Client: The target is adenosylcobinamide kinase from bacteria: MESEKRIFFVTGGSRSGKSAYAQKLAESWEGRLLYVATAEGRDEEMEKRILKHREARGERWETLETPLDLVLAVERAKEYGGALIDCLTLWTSNLMERYGEDEASICGEADRFVAALRSSRARIVVVTGEVGLGIVPADPYTRRFRDLAGIINQKVCAASDSAYFIVAGRGLPLE
The starting nanobody, numbered sequentially like the target: EVQLVESGGGLVQAGGSLRLSCVASGIDIGDQMDAWYRQPPGNERDWVATILRSKKNSADSVKGRFTVSRDNAKNTLYLQMNSLEPEDTATYYCWDVFDDIWGQGTLVTVSS

The two are predicted to dock like this:
Amino acid sequence: MESEKRIFFVTGGSRSGKSAYAQKLAESWEGRLLYVATAEGRDEEMEKRILKHREARGERWETLETPLDLVLAVERAKEYGGALIDCLTLWTSNLMERYGEDEASICGEADRFVAALRSSRARIVVVTGEVGLGIVPADPYTRRFRDLAGIINQKVCAASDSAYFIVAGRGLPLE
Amino acid sequence: EVQLVESGGGLVQAGGSLRLSCVASGIDIGDQMDAWYRQPPGNERDWVATILRSKKNSADSVKGRFTVSRDNAKNTLYLQMNSLEPEDTATYYCWDVFDDIWGQGTLVTVSS
């Protein structure tokens, strides 16, 4: 039985081109595409920027705004040729705001998302930021964010079929 | 192009106040984790304050005197500095944690 790669994990630093790489990967699939935004339209300025990004992506893409519920995103992806989840970095901060110091609940949400990824047949590319290569933050809250983002990235990457580190717009495969 | 541009620095007498601004372009800071750091002359860059949404934390050395805030409509991070001391003399930088982008800095000089 021939294996088919469905779940792609794309990471990289700021300005690495990771979002463009992930979008190009998803656009290699046929049909309509789902863009899953973990950003929240909290005010009119945020809503304007979200709309502008939708228009730039083009007609193949439909947008789902879901700051917390990535299991829903995986379920919706079944209706499309593929989905792009952008991004785990912001999702991590959303979870921290929602659950505060309750790391068990944050990790539980990540585990539910991983379980959904493993049980789905949808094609999904997940974008995240590499946060462990920068300077070490001096404040405890930023360090906690960095640690949790690392944990979530590891869990999701372990559920992926392929992983790429993006440098200067090019993908370096990860084993 | 993604940029963070600080302004509002200058010369101020001890006991005075100053408000720094950090205007972001190319990114939306509303959902970001943003921070102020400072680098005293000839020294390492030190943490000043961090904001994530409405939650704020600051270094013990500035607690009660400095307040970080954000105006999402203006895409601007602020640092209100009160009761300034000569030890607060430094170049102040804003940092967007999620995108790992620094501003160019704005110099604050506090004279005795």

Consultant: Every structure and outcome here comes from prediction rather than measurement, so real binding may differ.

Client: Does the D99Q mutant improve binding to the target?

Consultant: No, predicted binding is neither better nor worse. The change removes a negative charge from CDR3, but the binder finds no reliable docking position with either residue. The starting design remains the template.

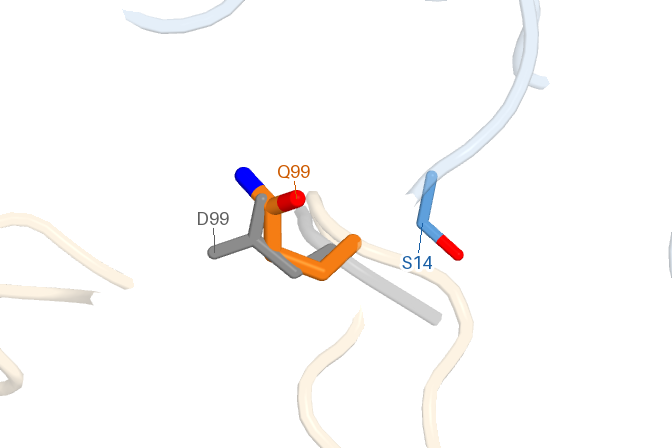
D99Q near the target's Ser14, with the old side chain in gray, the new one in orange and target residues in blue. Dashes in these pictures mark polar contacts in a single prediction; the discussion ignores those that don't recur across predictions.

Client: What is the expected affinity change for L52H?

Consultant: A large increase. With leucine at this CDR2 position, the binder has no settled placement. With histidine it docks, and the ring rests against the target's Ser93 and Tyr141 and hydrogen bonds to the tyrosine. Histidine can both pack and hydrogen bond, which probably suits this partly polar spot. This mutant becomes the template.

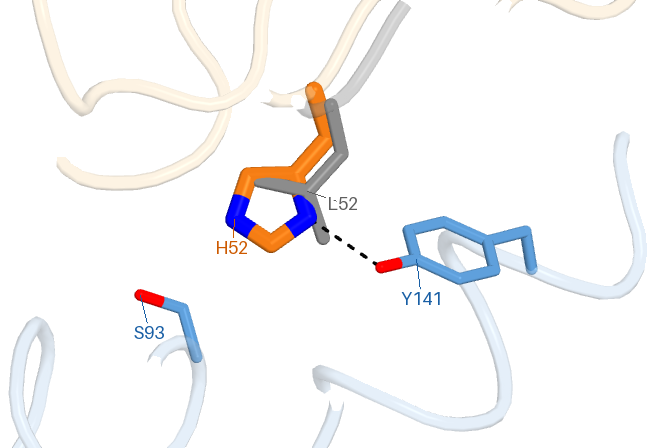
L52H with the target's Ser93 and Tyr141.

Client: Is the binder worse than the template after R53G?

Consultant: Yes, it is predicted to bind worse. Arg53 in CDR2 forms a salt bridge with the target's Glu97, hydrogen bonds to Ser93 and Asn94, and lies against Arg42 despite their like charges. Glycine only grazes Glu97. The binder's His52 gains a hydrogen bond to the Ser93 backbone, but that apparently cannot replace a whole side chain. Arg53 stays.

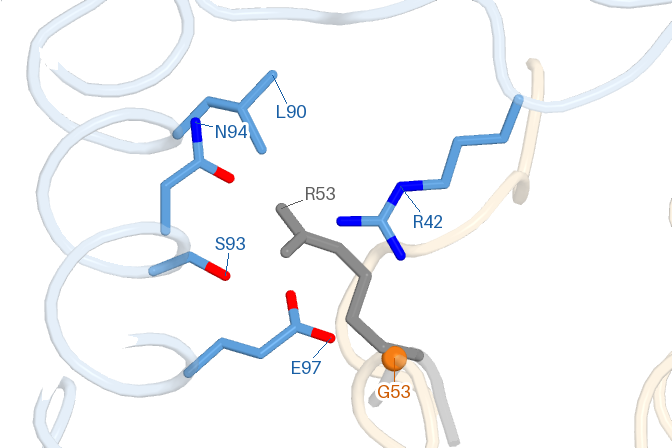
R53G with the target's Arg42, Leu90, Ser93, Asn94 and Glu97.

Client: With K55R, does the binder become less sticky toward the target?

Consultant: No, it should be about equally sticky. Lysine and arginine both lie against the target's Tyr141 from this CDR2 position. Either offers a long, positively charged side chain to the ring, so the template keeps Lys55.

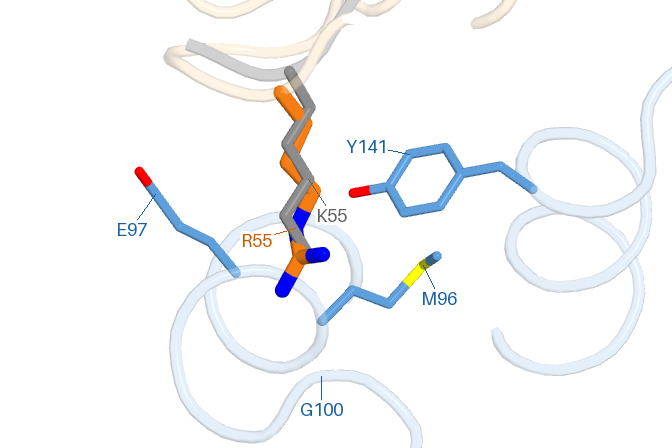
K55R with the target's Met96, Glu97, Gly100 and Tyr141.

Client: Describe the change in predicted affinity from M33F, H52N and R53G together.

Consultant: Predicted affinity falls. In CDR1, Phe33 keeps methionine's contacts with the target's Tyr141 and Phe145, and trades Thr142 for Ser93 and Met96. Asn52 hydrogen bonds to Ser93 but lets go of Tyr141, while Gly53 again gives up arginine's interactions. R53G is unfavorable alone and may explain the drop, leaving the other two hard to judge. None is kept.

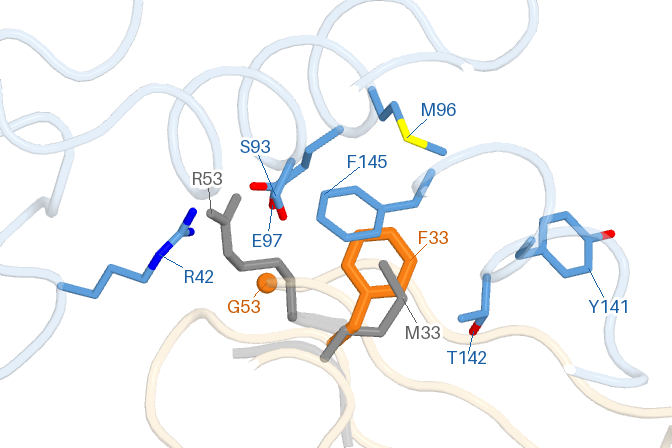
M33F and R53G with the target's Arg42, Ser93, Met96, Glu97, Tyr141, Thr142 and Phe145.

Client: Could D28G, G30R and N57F boost binding?

Consultant: Yes, they are predicted to boost it. In CDR1, Gly28 gives up aspartate's salt bridge with the target's Arg49, and position 30 only brushes Met46 before and after. In CDR2, Phe57 packs against Tyr141, which asparagine hardly reached. That aromatic contact is a plausible source of the gain, though no mutant isolates it. All three enter the template.

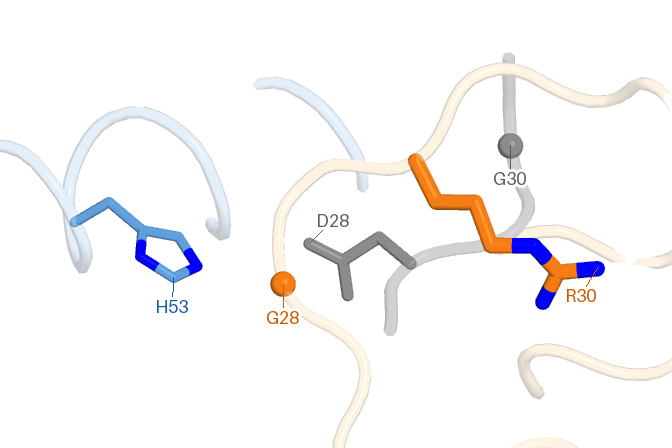
D28G and G30R near the target's His53, with the old binder laid onto the new pose.

Client: Does the mutant with H52F, R53E and I101T represent an improvement?

Consultant: No, the prediction is a large regression, and the binder loses its defined placement. Phe52 cannot make histidine's hydrogen bonds to the target's Ser93 and Tyr141. Glu53 puts a negative charge where arginine paired with the target's Glu97. Ile101 in CDR3 only skimmed Ser14 and Arg15, so I suspect the CDR2 changes, but the three cannot be separated. The template stands.

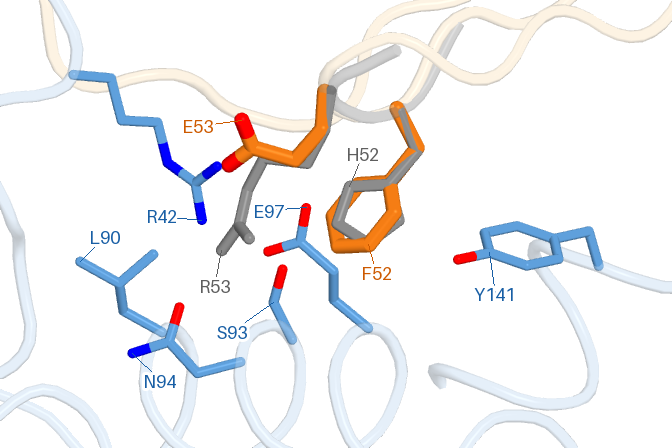
R53E and H52F laid onto the earlier design's pose, with the target's Arg42, Leu90, Ser93, Asn94, Glu97 and Tyr141.

Client: What affinity change do you expect for R53F?

Consultant: An increase. Phenylalanine gives up the salt bridge and hydrogen bonds but still packs against the target's Glu97, and it ends the close approach of a positive charge to Arg42. The binder's His52 also gains contact with Glu97 and a hydrogen bond to the Ser93 backbone. Given the glycine result, I infer that this position needs bulk more than charge. Phe53 is carried forward.

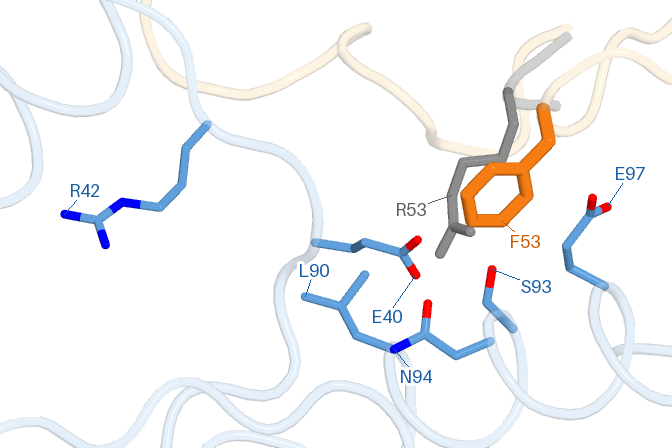
R53F with the target's Glu40, Arg42, Leu90, Ser93, Asn94 and Glu97.

Client: Is the binder worse after M33F, H52N and K55R?

Consultant: Yes, its predicted binding is worse. Phe33 touches the same target residues as methionine: Tyr141, Thr142 and Phe145. Arg55 adds a salt bridge and a backbone hydrogen bond with the target's Glu97. Asn52 still hydrogen bonds to Ser93 and Tyr141, but loses the bond to the Ser93 backbone and the packing on Ser93, Met96 and Glu97. Losing the histidine ring is the likeliest cost, although it is not isolated here. The template is unchanged.

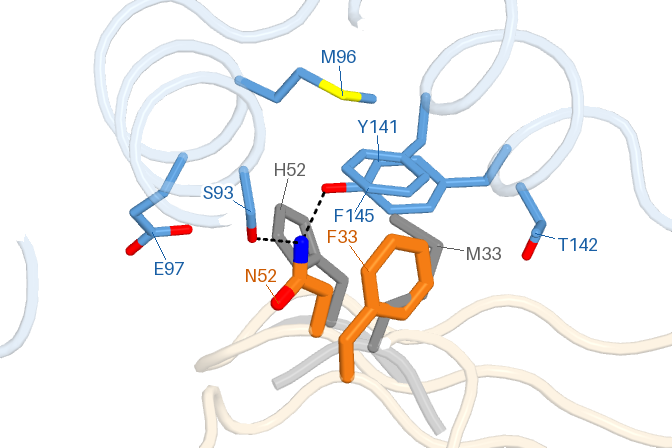
H52N and M33F with the target's Ser93, Met96, Glu97, Tyr141, Thr142 and Phe145.

Client: With F53L, V97L and I101V, does the binder become less sticky?

Consultant: Yes, less sticky by prediction. Leu53 still sits against the target's Glu97. In CDR3, Leu97 adds Phe145 to valine's contact with Thr142, and Val101 remains at the fringe near Arg15. These contacts do not explain the decline, and the changes are dropped.

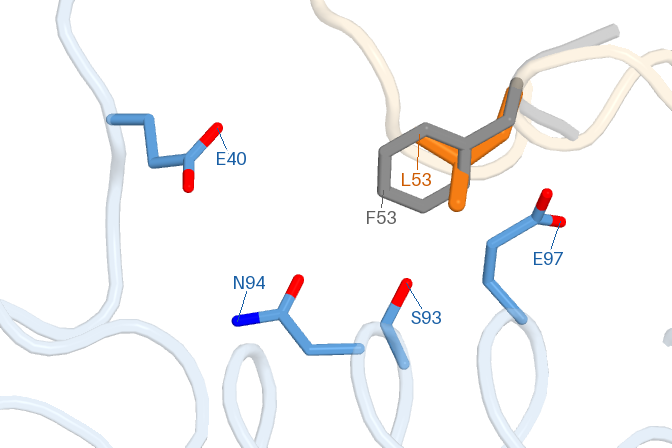
F53L with the target's Glu40, Ser93, Asn94 and Glu97.

Client: How does predicted affinity respond to V97H?

Consultant: It holds steady. The binder's Val97 touches the target's Thr142, whereas histidine also reaches Phe145 and Arg146. There seems to be room for a ring, but extra contact does not guarantee a gain. Val97 stays.

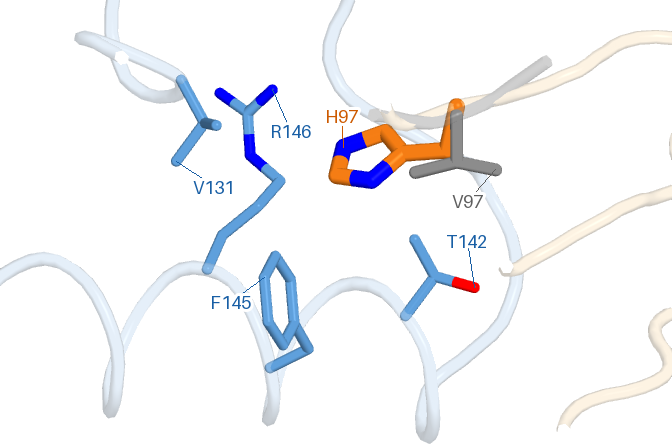
V97H with the target's Val131, Thr142, Phe145 and Arg146.

Client: Could D99E strengthen binding?

Consultant: No, predicted binding stays level. Both residues use their backbone to hydrogen bond to the target's Ser14, and the longer glutamate adds a side-chain bond to it. That bond may be worth little because water competes for such polar groups. The template keeps Asp99.

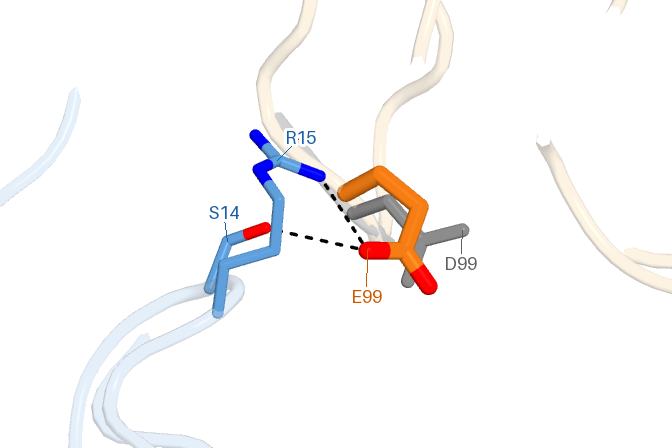
D99E with the target's Ser14 and Arg15.

Client: Is F98L an improvement?

Consultant: Yes, a predicted improvement. Phe98 in CDR3 packs against the target's Thr89, Leu90, Ser93 and Phe145, and leucine keeps all but Leu90. A smaller, more flexible hydrophobic side chain may fit more comfortably, though the contacts alone do not show why. Leu98 joins the template.

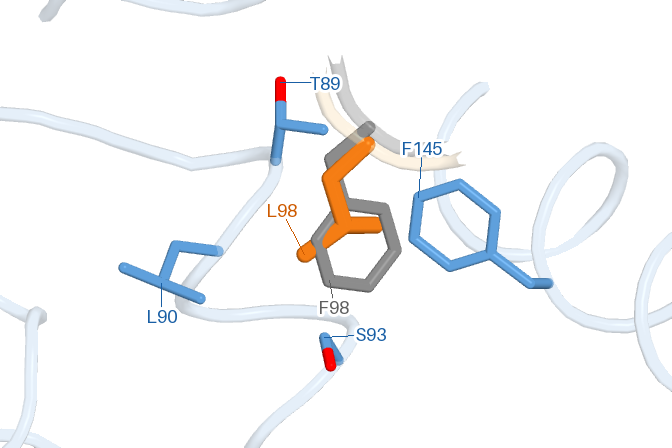
F98L with the target's Thr89, Leu90, Ser93 and Phe145.

Client: What is the expected affinity change for D31F, M33F and V97Y?

Consultant: An increase. In CDR1, Phe31 loses aspartate's salt bridge with the target's Arg42 and makes no lasting contact. Phe33 keeps Tyr141, Thr142 and Phe145, while Tyr97 adds Pro137 to valine's contacts with Thr142 and Phe145. The binder's Gln32 also gains packing on Leu90 and a hydrogen bond to Ser93. The two rings may cover this largely hydrophobic patch better, but no single change can take the credit. All three are kept.

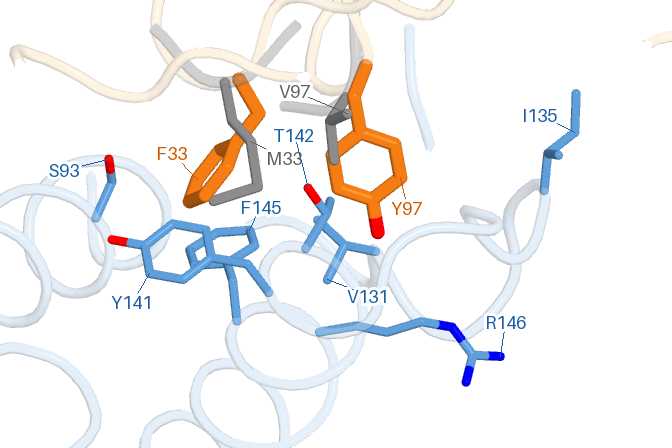
M33F and V97Y with the target's Ser93, Val131, Ile135, Tyr141, Thr142, Phe145 and Arg146.

Client: Is the binder worse than the template after G26T, T50Q and I101F?

Consultant: Yes, it is expected to bind worse. Thr26 in CDR1 loses glycine's faint contact with the target's Arg49. Gln50 in CDR2 packs against and hydrogen bonds to Asp139, as threonine does, and Phe101 makes firmer contact with Arg15. The contacts offer no clear cause, and the template stays as it is.

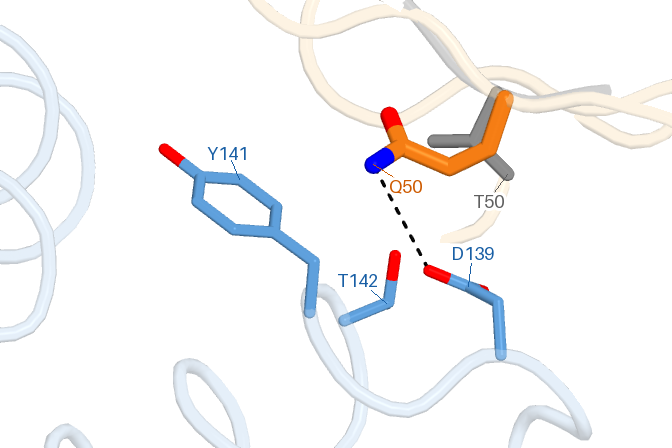
T50Q with the target's Asp139, Tyr141 and Thr142.

Client: With T50E, does the binder become less sticky?

Consultant: Yes, far less sticky in the prediction, with no reliable docking left. Thr50 hydrogen bonds to the target's Asp139, and glutamate would bring a second negative charge to that spot. The similarly sized but neutral glutamine keeps the contact, so repulsion is the likely reason. Thr50 stays.

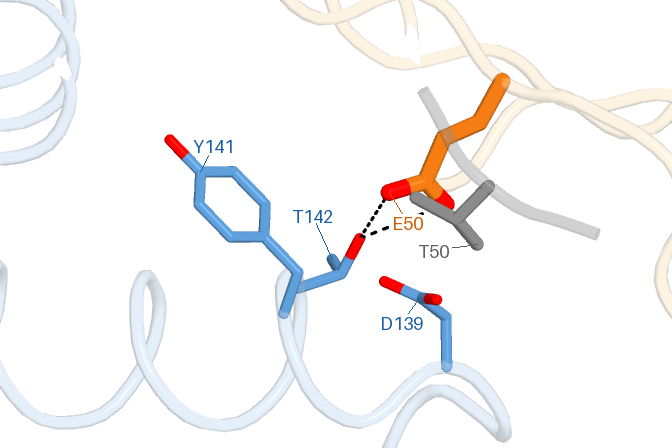
T50E with the target's Asp139, Tyr141 and Thr142.

Client: Which design is best overall?

Consultant: The one carrying D28G, G30R, D31F, M33F, L52H, R53F, N57F, V97Y and F98L. It is predicted to bind far better than the start, with a confidently modelled interface.
Its sequence is: EVQLVESGGGLVQAGGSLRLSCVASGIGIRFQFDAWYRQPPGNERDWVATIHFSKKFSADSVKGRFTVSRDNAKNTLYLQMNSLEPEDTATYYCWDYLDDIWGQGTLVTVSS

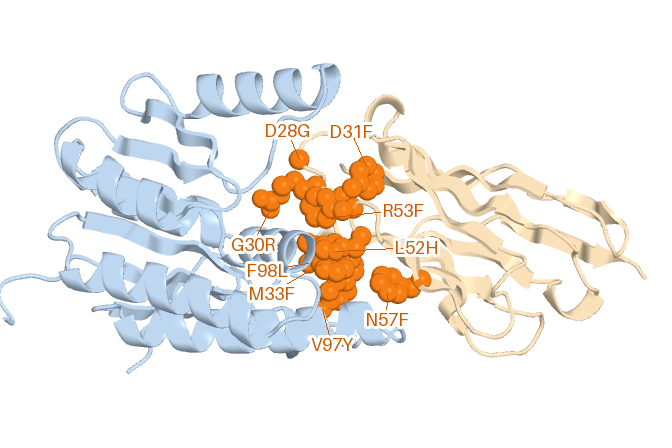
The whole final complex, with the target in pale blue, the binder in pale orange and side chains that differ from the start as orange spheres.

Client: What does this target want from a binder?

Consultant: The predictions favor covering the target's Tyr141, Thr142 and Phe145 with aromatic and hydrophobic side chains. The binder's Phe33 touches all three, Phe57 and Lys55 lie against Tyr141, and Tyr97 and Leu98 meet Phe145. Beside that patch, they favor histidine at binder position 52, which packs while hydrogen bonding to the target's Ser93 and Tyr141, and a bulky ring at 53 against the target's Glu97. Position 50 suits a small, neutral hydrogen bond partner for the target's Asp139.

Around this core, the binder's Tyr37, Trp47 and Trp95 cover the target loop from Ile135 to Asp139. Its Gln32 meets Leu90 and Ser93, its Ile27 meets Lys52 and His53, and its Asp99 backbone bonds to Arg15.

The predictions argue against a negative charge at binder position 50, glycine at 53 and the larger phenylalanine at 98. Replacing His52 or putting an acid at 53 also looks unfavorable, though those changes appear only in combinations. Salt bridges seem dispensable here, since several are lost in mutants with better predicted binding.